Researcher: How can a small helical binder cover exposed greasy side chains while satisfying the polar groups around them? That is the problem at this site on a pyridoxamine 5'-phosphate oxidase family protein from Hyphomicrobiales.

The target sequence is: MIVRTLSTLECTTVLTMNRLAHLACSQGGQPYIVTINYAYADSHLYAFSLLGKKIEWLRANPLVCVQIHEPAQGRGWRSVVVDGHYEELSNRVGYEAAERHACLLLSRHFDWWEPGGLKPDMPPISDHSPPHVFYRILVEQVSGREARE

Our 64-residue minibinder starts as: GSEAYREFEKLYKDFKKKFKKAKSKKEKKDLIKDILKQIDKLDIDYEDEEGQGIALFKFILKRY

Here is the predicted structure of the unmutated complex.
């Protein structure tokens, strides 16, 4: 295996071309790691979550580390690490536009979905549904490595 | 997310095929109503990543 450091542009390419990440957050020094689905745009990782432990911890401490692993040919791989900052999109002024933007970015992961199919407004769900949170992670620092055979 | 996720994958594949073939917005809305009812029968763990992905899928479909 030959290992090298990725350029910033190469790191951004990995962020753009992938949709799964490992999100590390913490509370009182205790780490907590979960896999998330995300979409990268404009120095942010956009994501969706239902309420739960992850969101409770992120609300208490917005500092995060995010790792993206990209398998390559053979035993090769690329790995990008992000130091970032959680920002909740669902509970602020202008949340409808911010949620729609996040939703559109995340919907690009579905190859059957028609982006123009989303309603212009995001009306509240009137039926029995759990509360949700759209959020993003500001990419403050990025670094990466590549291993090739 | 073992058995429920595998059942979801079957529903998802069938839905995707039918949704791409549907010719009207009404037909697509009926397909959406059907898959949402079927997902509600599954014992999905919404705290894990697979469950979170299904929750996003449901959220998007409810806004069609």
């Amino acid at each position: 295996m030959i290992v090298r450091t990725l350029s910033t542009l190469e790191c951004t390419t990995v962020l753009t071309m992938n949709r799964l990440a490992h999100l590390a957050c913490s509370q009182g020094g205790q780490p907590y790691i979960v896999t998330i689905n995300y979409a990268y745009a404009d120095s942010h990782l956009y994501a969706f979550s239902l309420l739960g432990k992850k969101i409770e911890w992120l609300r208490a401490n917005p500092l995060v580390c995010v790792q993206i692993h990209e398998p390559a040919q053979g035993r090769g791989w690329r790995s990008v690490v992000v130091d970032g900052h959680y920002e909740e999109l669902s509970n602020r002024v202008g949340y409808e536009a911010a949620e729609r933007h996040a939703c559109l970015l995340l919907s690009r992961h579905f190859d059957w979905w028609e982006p123009g199919g989303l309603k212009p407004d995001m009306p509240p769900i009137s039926d029995h549904s759990p509360p949700h949170v759209f959020y993003r992670i500001l990419v403050e620092q990025v670094s990466g490595r590549e291993a090739r055979e | 997310g073992s058995e429920a996720y595998r059942e979801f994958e079957k529903l998802y594949k069938d839905f995707k095929k039918k949704f791409k073939k549907a010719k009207s917005k009404k037909e697509k809305k009926d397909l959406i109503k059907d898959i949402l009812k079927q997902i509600d029968k599954l014992d999905i763990d919404y705290e894990d990543e697979e469950g979170q992905g299904i929750a996003l899928f449901k959220f998007i479909l409810k806004r069609y």

Modeller: All structures and binding changes here are computed, with nothing measured at the bench.

Researcher: The first binder edit is I60K. In helix 3, I60 rests against the target's C103, S107, F110 and W113.

Modeller: It is predicted to be deleterious. Lysine hydrogen-bonds to S107 and pairs with target E114, but leaves both aromatic rings, and the pose shifts. The polar gains probably cannot repay the lost nonpolar packing.

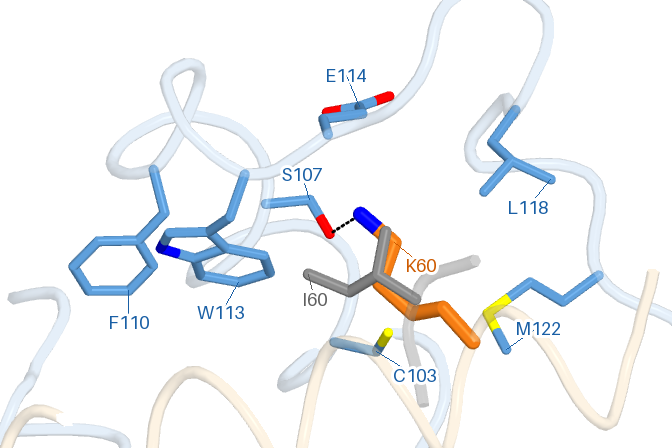
I60K near C103, S107, F110, W113 and E114, with the old side chain gray, the new one orange and target residues blue. Here and below, any dashes link polar atoms that lie close in one sampled model; the text goes by what most predictions agree on, which may be fewer bonds.

Researcher: What about F15M in helix 1, where phenylalanine lies against target W112?

Modeller: The prediction is neutral, so the start remains the current lead. Methionine also touches W112, suggesting that a flexible nonpolar chain can replace the ring.

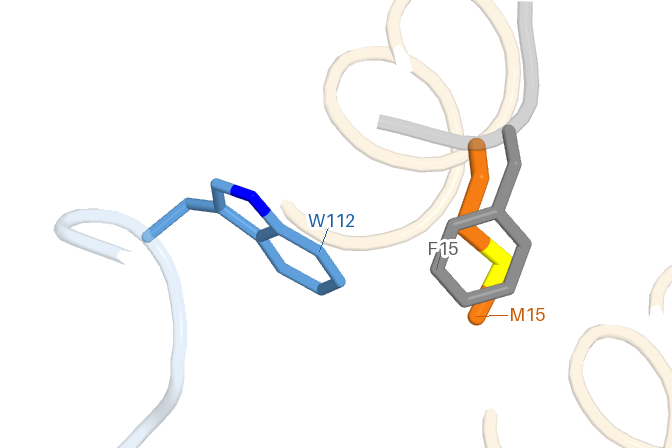
F15M beside target W112.

Researcher: L56, in helix 3, nestles among the target's F48, L106 and F134. How does L56Q fare?

Modeller: It comes out far behind in the prediction, with no reliable placement on the target. An amide presumably lacks hydrogen-bond partners in such greasy surroundings.

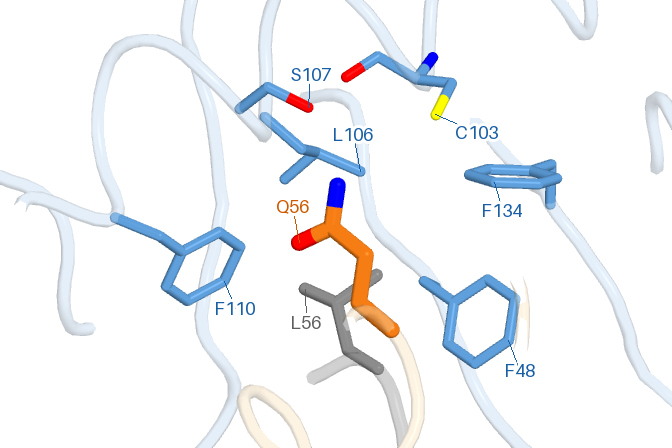
L56Q with target F48, L106, F110 and F134.

Researcher: And L56V, facing those same residues?

Modeller: This too is expected to be a much weaker binder, and its pose is uncertain. Valine is nonpolar but shorter, so leucine's reach and shape seem to matter as well.

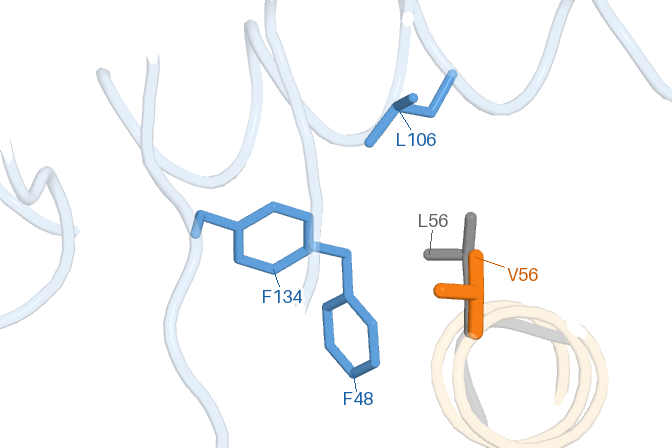
L56V laid onto the earlier pose, near target F48, L106 and F134.

Researcher: Take Q52H with A55L in helix 3. Q52 hydrogen-bonds to target S49 and the L50 backbone, while A55 touches L50.

Modeller: The pair is predicted to be strongly deleterious, leaving no trustworthy pose. Lost hydrogen bonds or crowding could be responsible, but the edits cannot be separated.

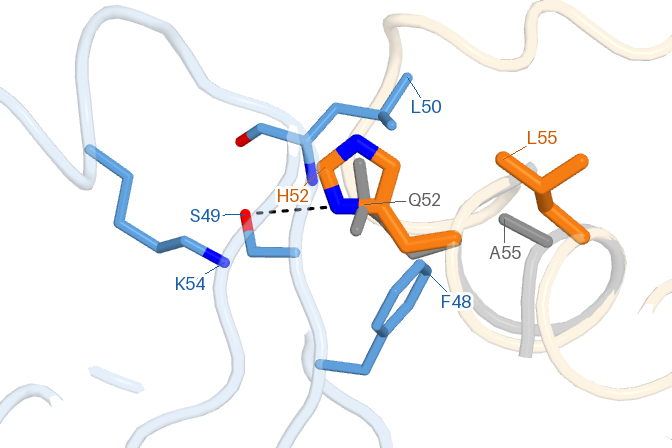
Q52H and A55L near target F48, S49, L50 and K54.

Researcher: Next is G53H with I60W. G53, also in helix 3, grazes target N37, and I60 has its original contacts.

Modeller: This mutant falls far behind in the prediction and has no dependable pose. Tryptophan may overfill the space at 60, though histidine could also contribute.

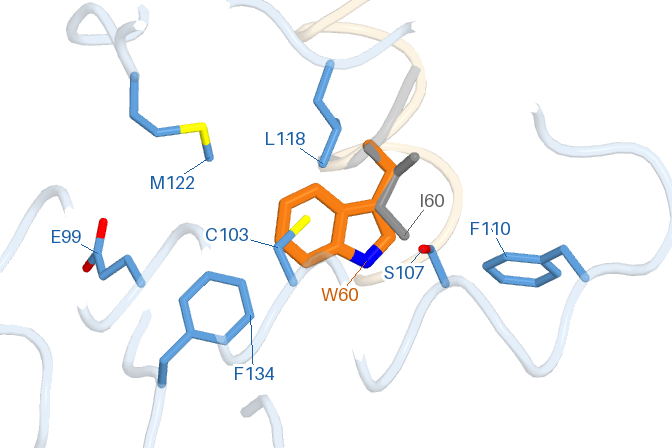
I60W laid onto the earlier pose, near target C103, S107 and F110.

Researcher: What does F59I do? This helix 3 ring contacts the target's F48, C103, M122, H132 and F134.

Modeller: It is predicted to be neutral and is not kept. Isoleucine retains F48, H132 and F134, the pose shifts, and binder R63 gains a salt bridge with target E99. That may offset the lost packing.

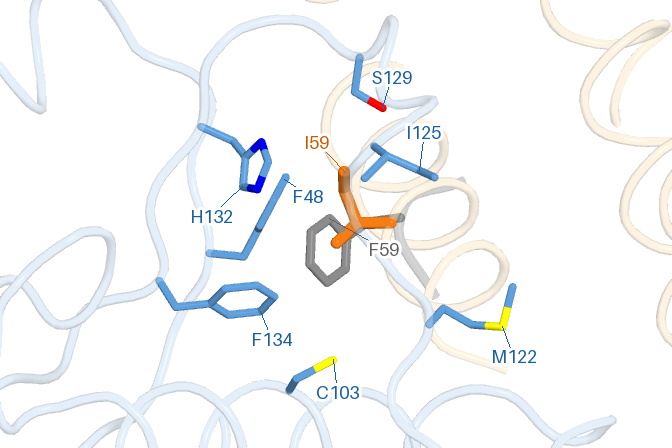
F59I among target F48, C103, M122, H132 and F134.

Researcher: How about G53Q, at the glycine that just brushes target N37?

Modeller: It comes out ahead in the prediction and becomes the current lead. Glutamine lies against N37, plausibly filling empty space with a compatible amide. It also generally favors helices more than glycine does.

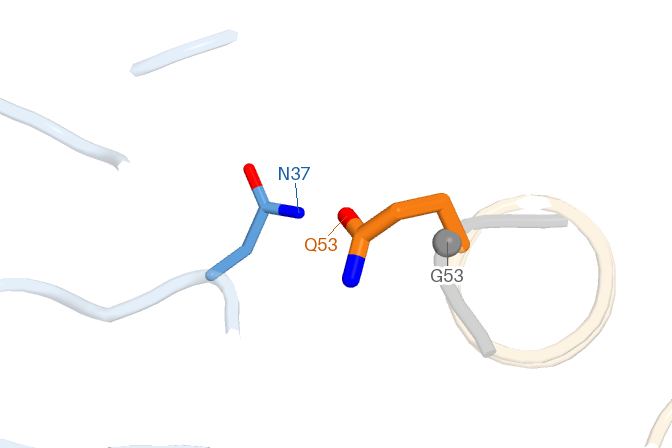
G53Q beside target N37.

Researcher: Now add Y12L and F59V. In helix 1, Y12 touches and hydrogen-bonds to target W112, while F59 sits by target F48, H132 and F134, among others.

Modeller: This is expected to be a stronger binder, and both edits join the current lead. L12 only skims target F110. V59 keeps those three aromatic neighbors, binder L56 gains F110, and R63 pairs with target E99. Smaller side chains may let the helices settle differently, but neither edit can claim the credit alone.

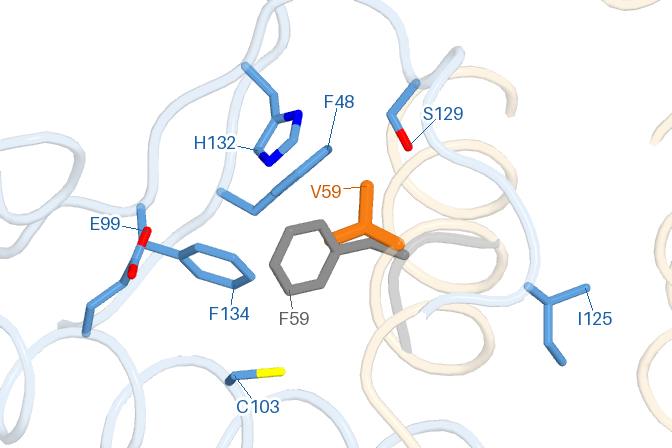
F59V with target F48, E99, H132 and F134.

Researcher: What happens with F15Y, on the ring that meets target W112?

Modeller: It is predicted to be beneficial and enters the current lead. Tyrosine still contacts W112, while binder F57 gains target W113 and I60 trades F110 for C103. No hydrogen bond to the target appears for the hydroxyl, so the cause is unclear.

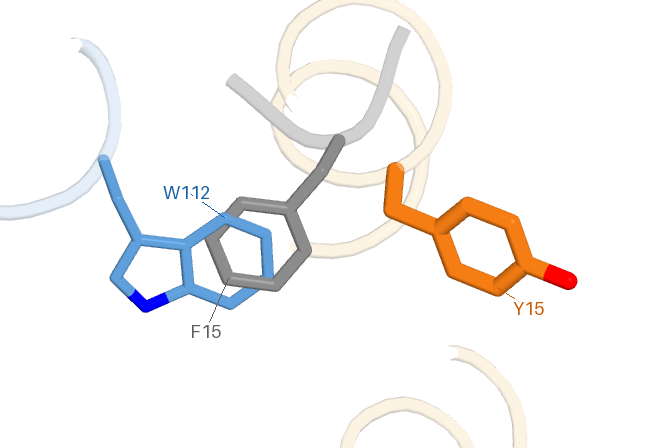
F15Y against target W112.

Researcher: Consider K13Y with Y64F. Helix 1's K13 scarcely reaches target D111, and the terminal Y64 now leans on target C103 and L118.

Modeller: The prediction puts this mutant far behind. Y13 finds no stable contact, F64 only grazes the target loop around L118, and binder Y15 loses target W112. Looser packing may explain it, though either edit could be the cause.

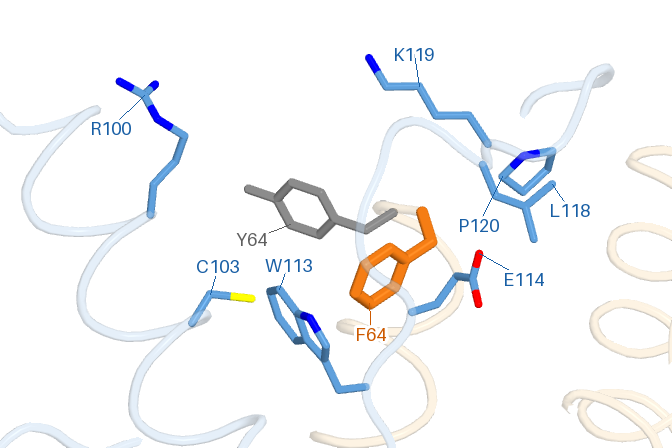
Y64F near target C103, W113, L118, K119 and P120.

Researcher: And L12F with K62E? L12 now contacts target F110. K62, in helix 3, forms a salt bridge with target D127 and hydrogen-bonds to the backbone at I125 and H128.

Modeller: Together they are predicted to be deleterious. F12 touches F110 and W112, while E62 replaces lysine's contacts with a hydrogen bond to target S129. Repulsion from D127 is plausible, but neither edit is isolated.

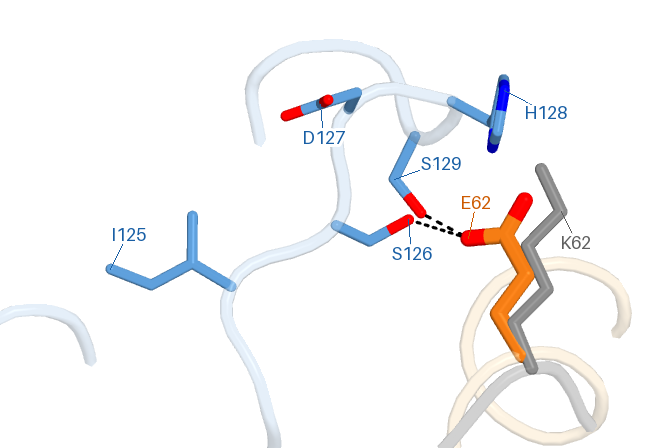
K62E beside target I125, D127, H128 and S129.

Researcher: Y46, in a binder loop, covers target L50. What about Y46S?

Modeller: Expect a much weaker binder. Serine hardly reaches L50, the pose shifts, and helix 1's contacts rearrange. The large ring probably helps hold the binder's orientation.

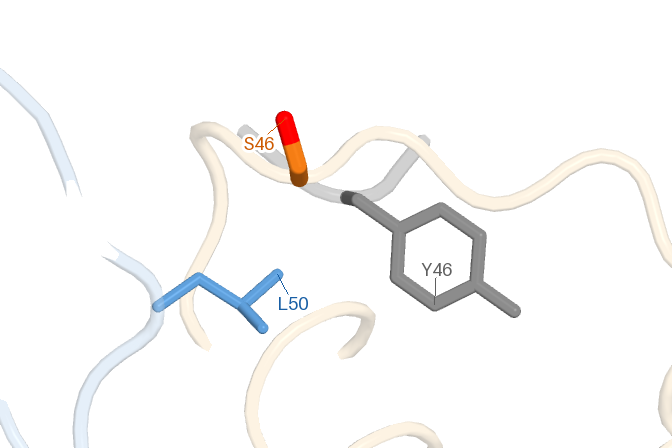
Y46S beside target L50.

Researcher: How does Q52Y fare with L56V? Q52 touches target L50 and bonds to its backbone, and L56 contacts target F48, L106, F110 and F134.

Modeller: The combination is predicted to be severely deleterious, with no credible pose. L56V alone did likewise in the starting design, so this says little about tyrosine.

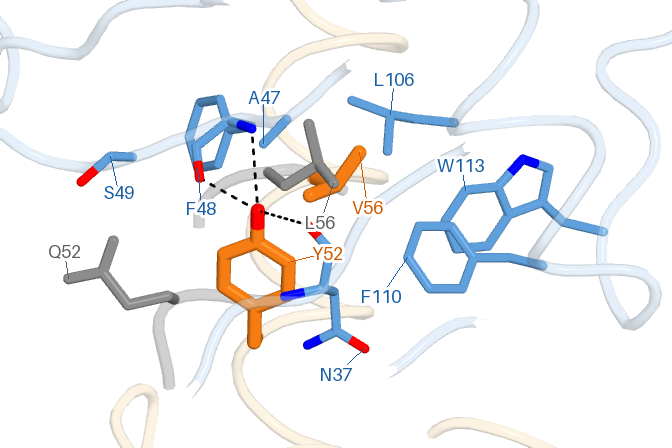
L56V and Q52Y near target F48, S49, L106 and F110.

Researcher: What of I60V? Isoleucine currently meets the target's C103, S107, W113 and L118.

Modeller: It comes out far behind in the prediction. Valine loses C103 and L118, and binder L56 loses target L106. A single missing carbon apparently loosens a close fit.

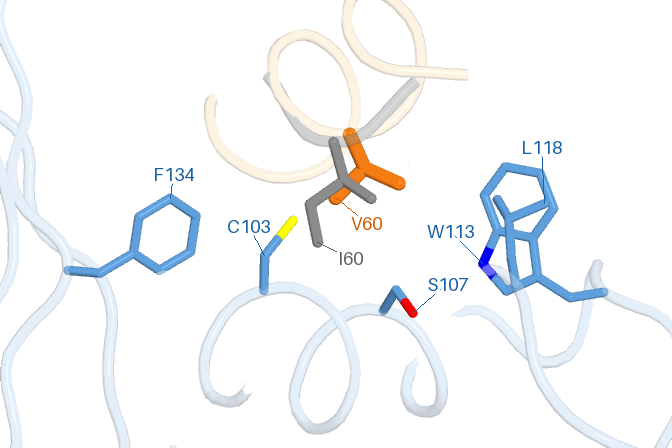
I60V among target C103, S107, W113 and L118.

Researcher: And E49Y? In helix 3, E49 lies along target T35, I36 and N37, hydrogen-bonding to N37's side chain and backbone.

Modeller: It is expected to be a weaker binder. Tyrosine touches target L20 and T35 but gives up both bonds, which likely suit this polar strand better than a ring does.

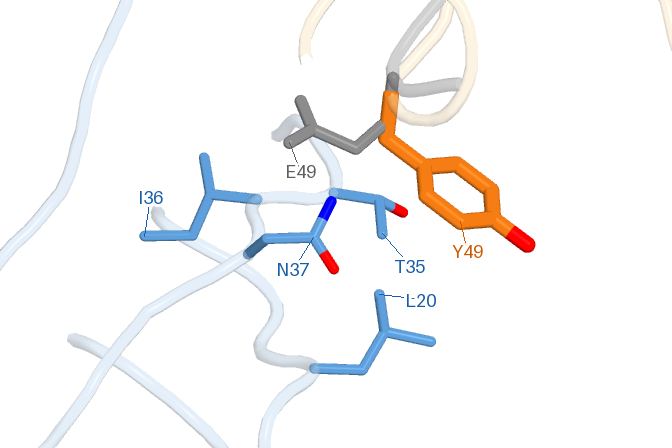
E49Y near target L20, T35, I36 and N37.

Researcher: Which design is best overall?

Modeller: The current lead, carrying Y12L, F15Y, G53Q and F59V. It comes out far ahead of the start in the prediction, with a confidently modelled interface.

Its sequence is: GSEAYREFEKLLKDYKKKFKKAKSKKEKKDLIKDILKQIDKLDIDYEDEEGQQIALFKVILKRY

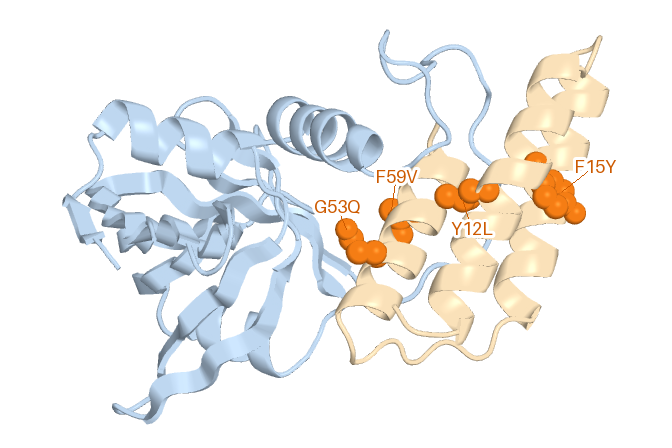
The final complex, with target pale blue, binder pale orange and changed side chains as orange spheres.

Researcher: So what does this target want from a binder?

Modeller: The predictions favor a closely fitted nonpolar core on helix 3, with leucine at 56 against the target's F48, L106, F110 and F134, and isoleucine at 60 between its C103 and W113. Position 59 accepts smaller branched side chains. Around that core, they favor tyrosine at 15 on target W112, a large ring at 46 over target L50, and glutamate at 49 and glutamine at 53 hydrogen-bonding to target N37. Keeping binder Q52, K62 and Y64 looks prudent, though each changes only in paired edits. They disfavor shorter or polar side chains at 56 and 60, serine at 46, and trading the hydrogen bonds at 49 for aromatic bulk.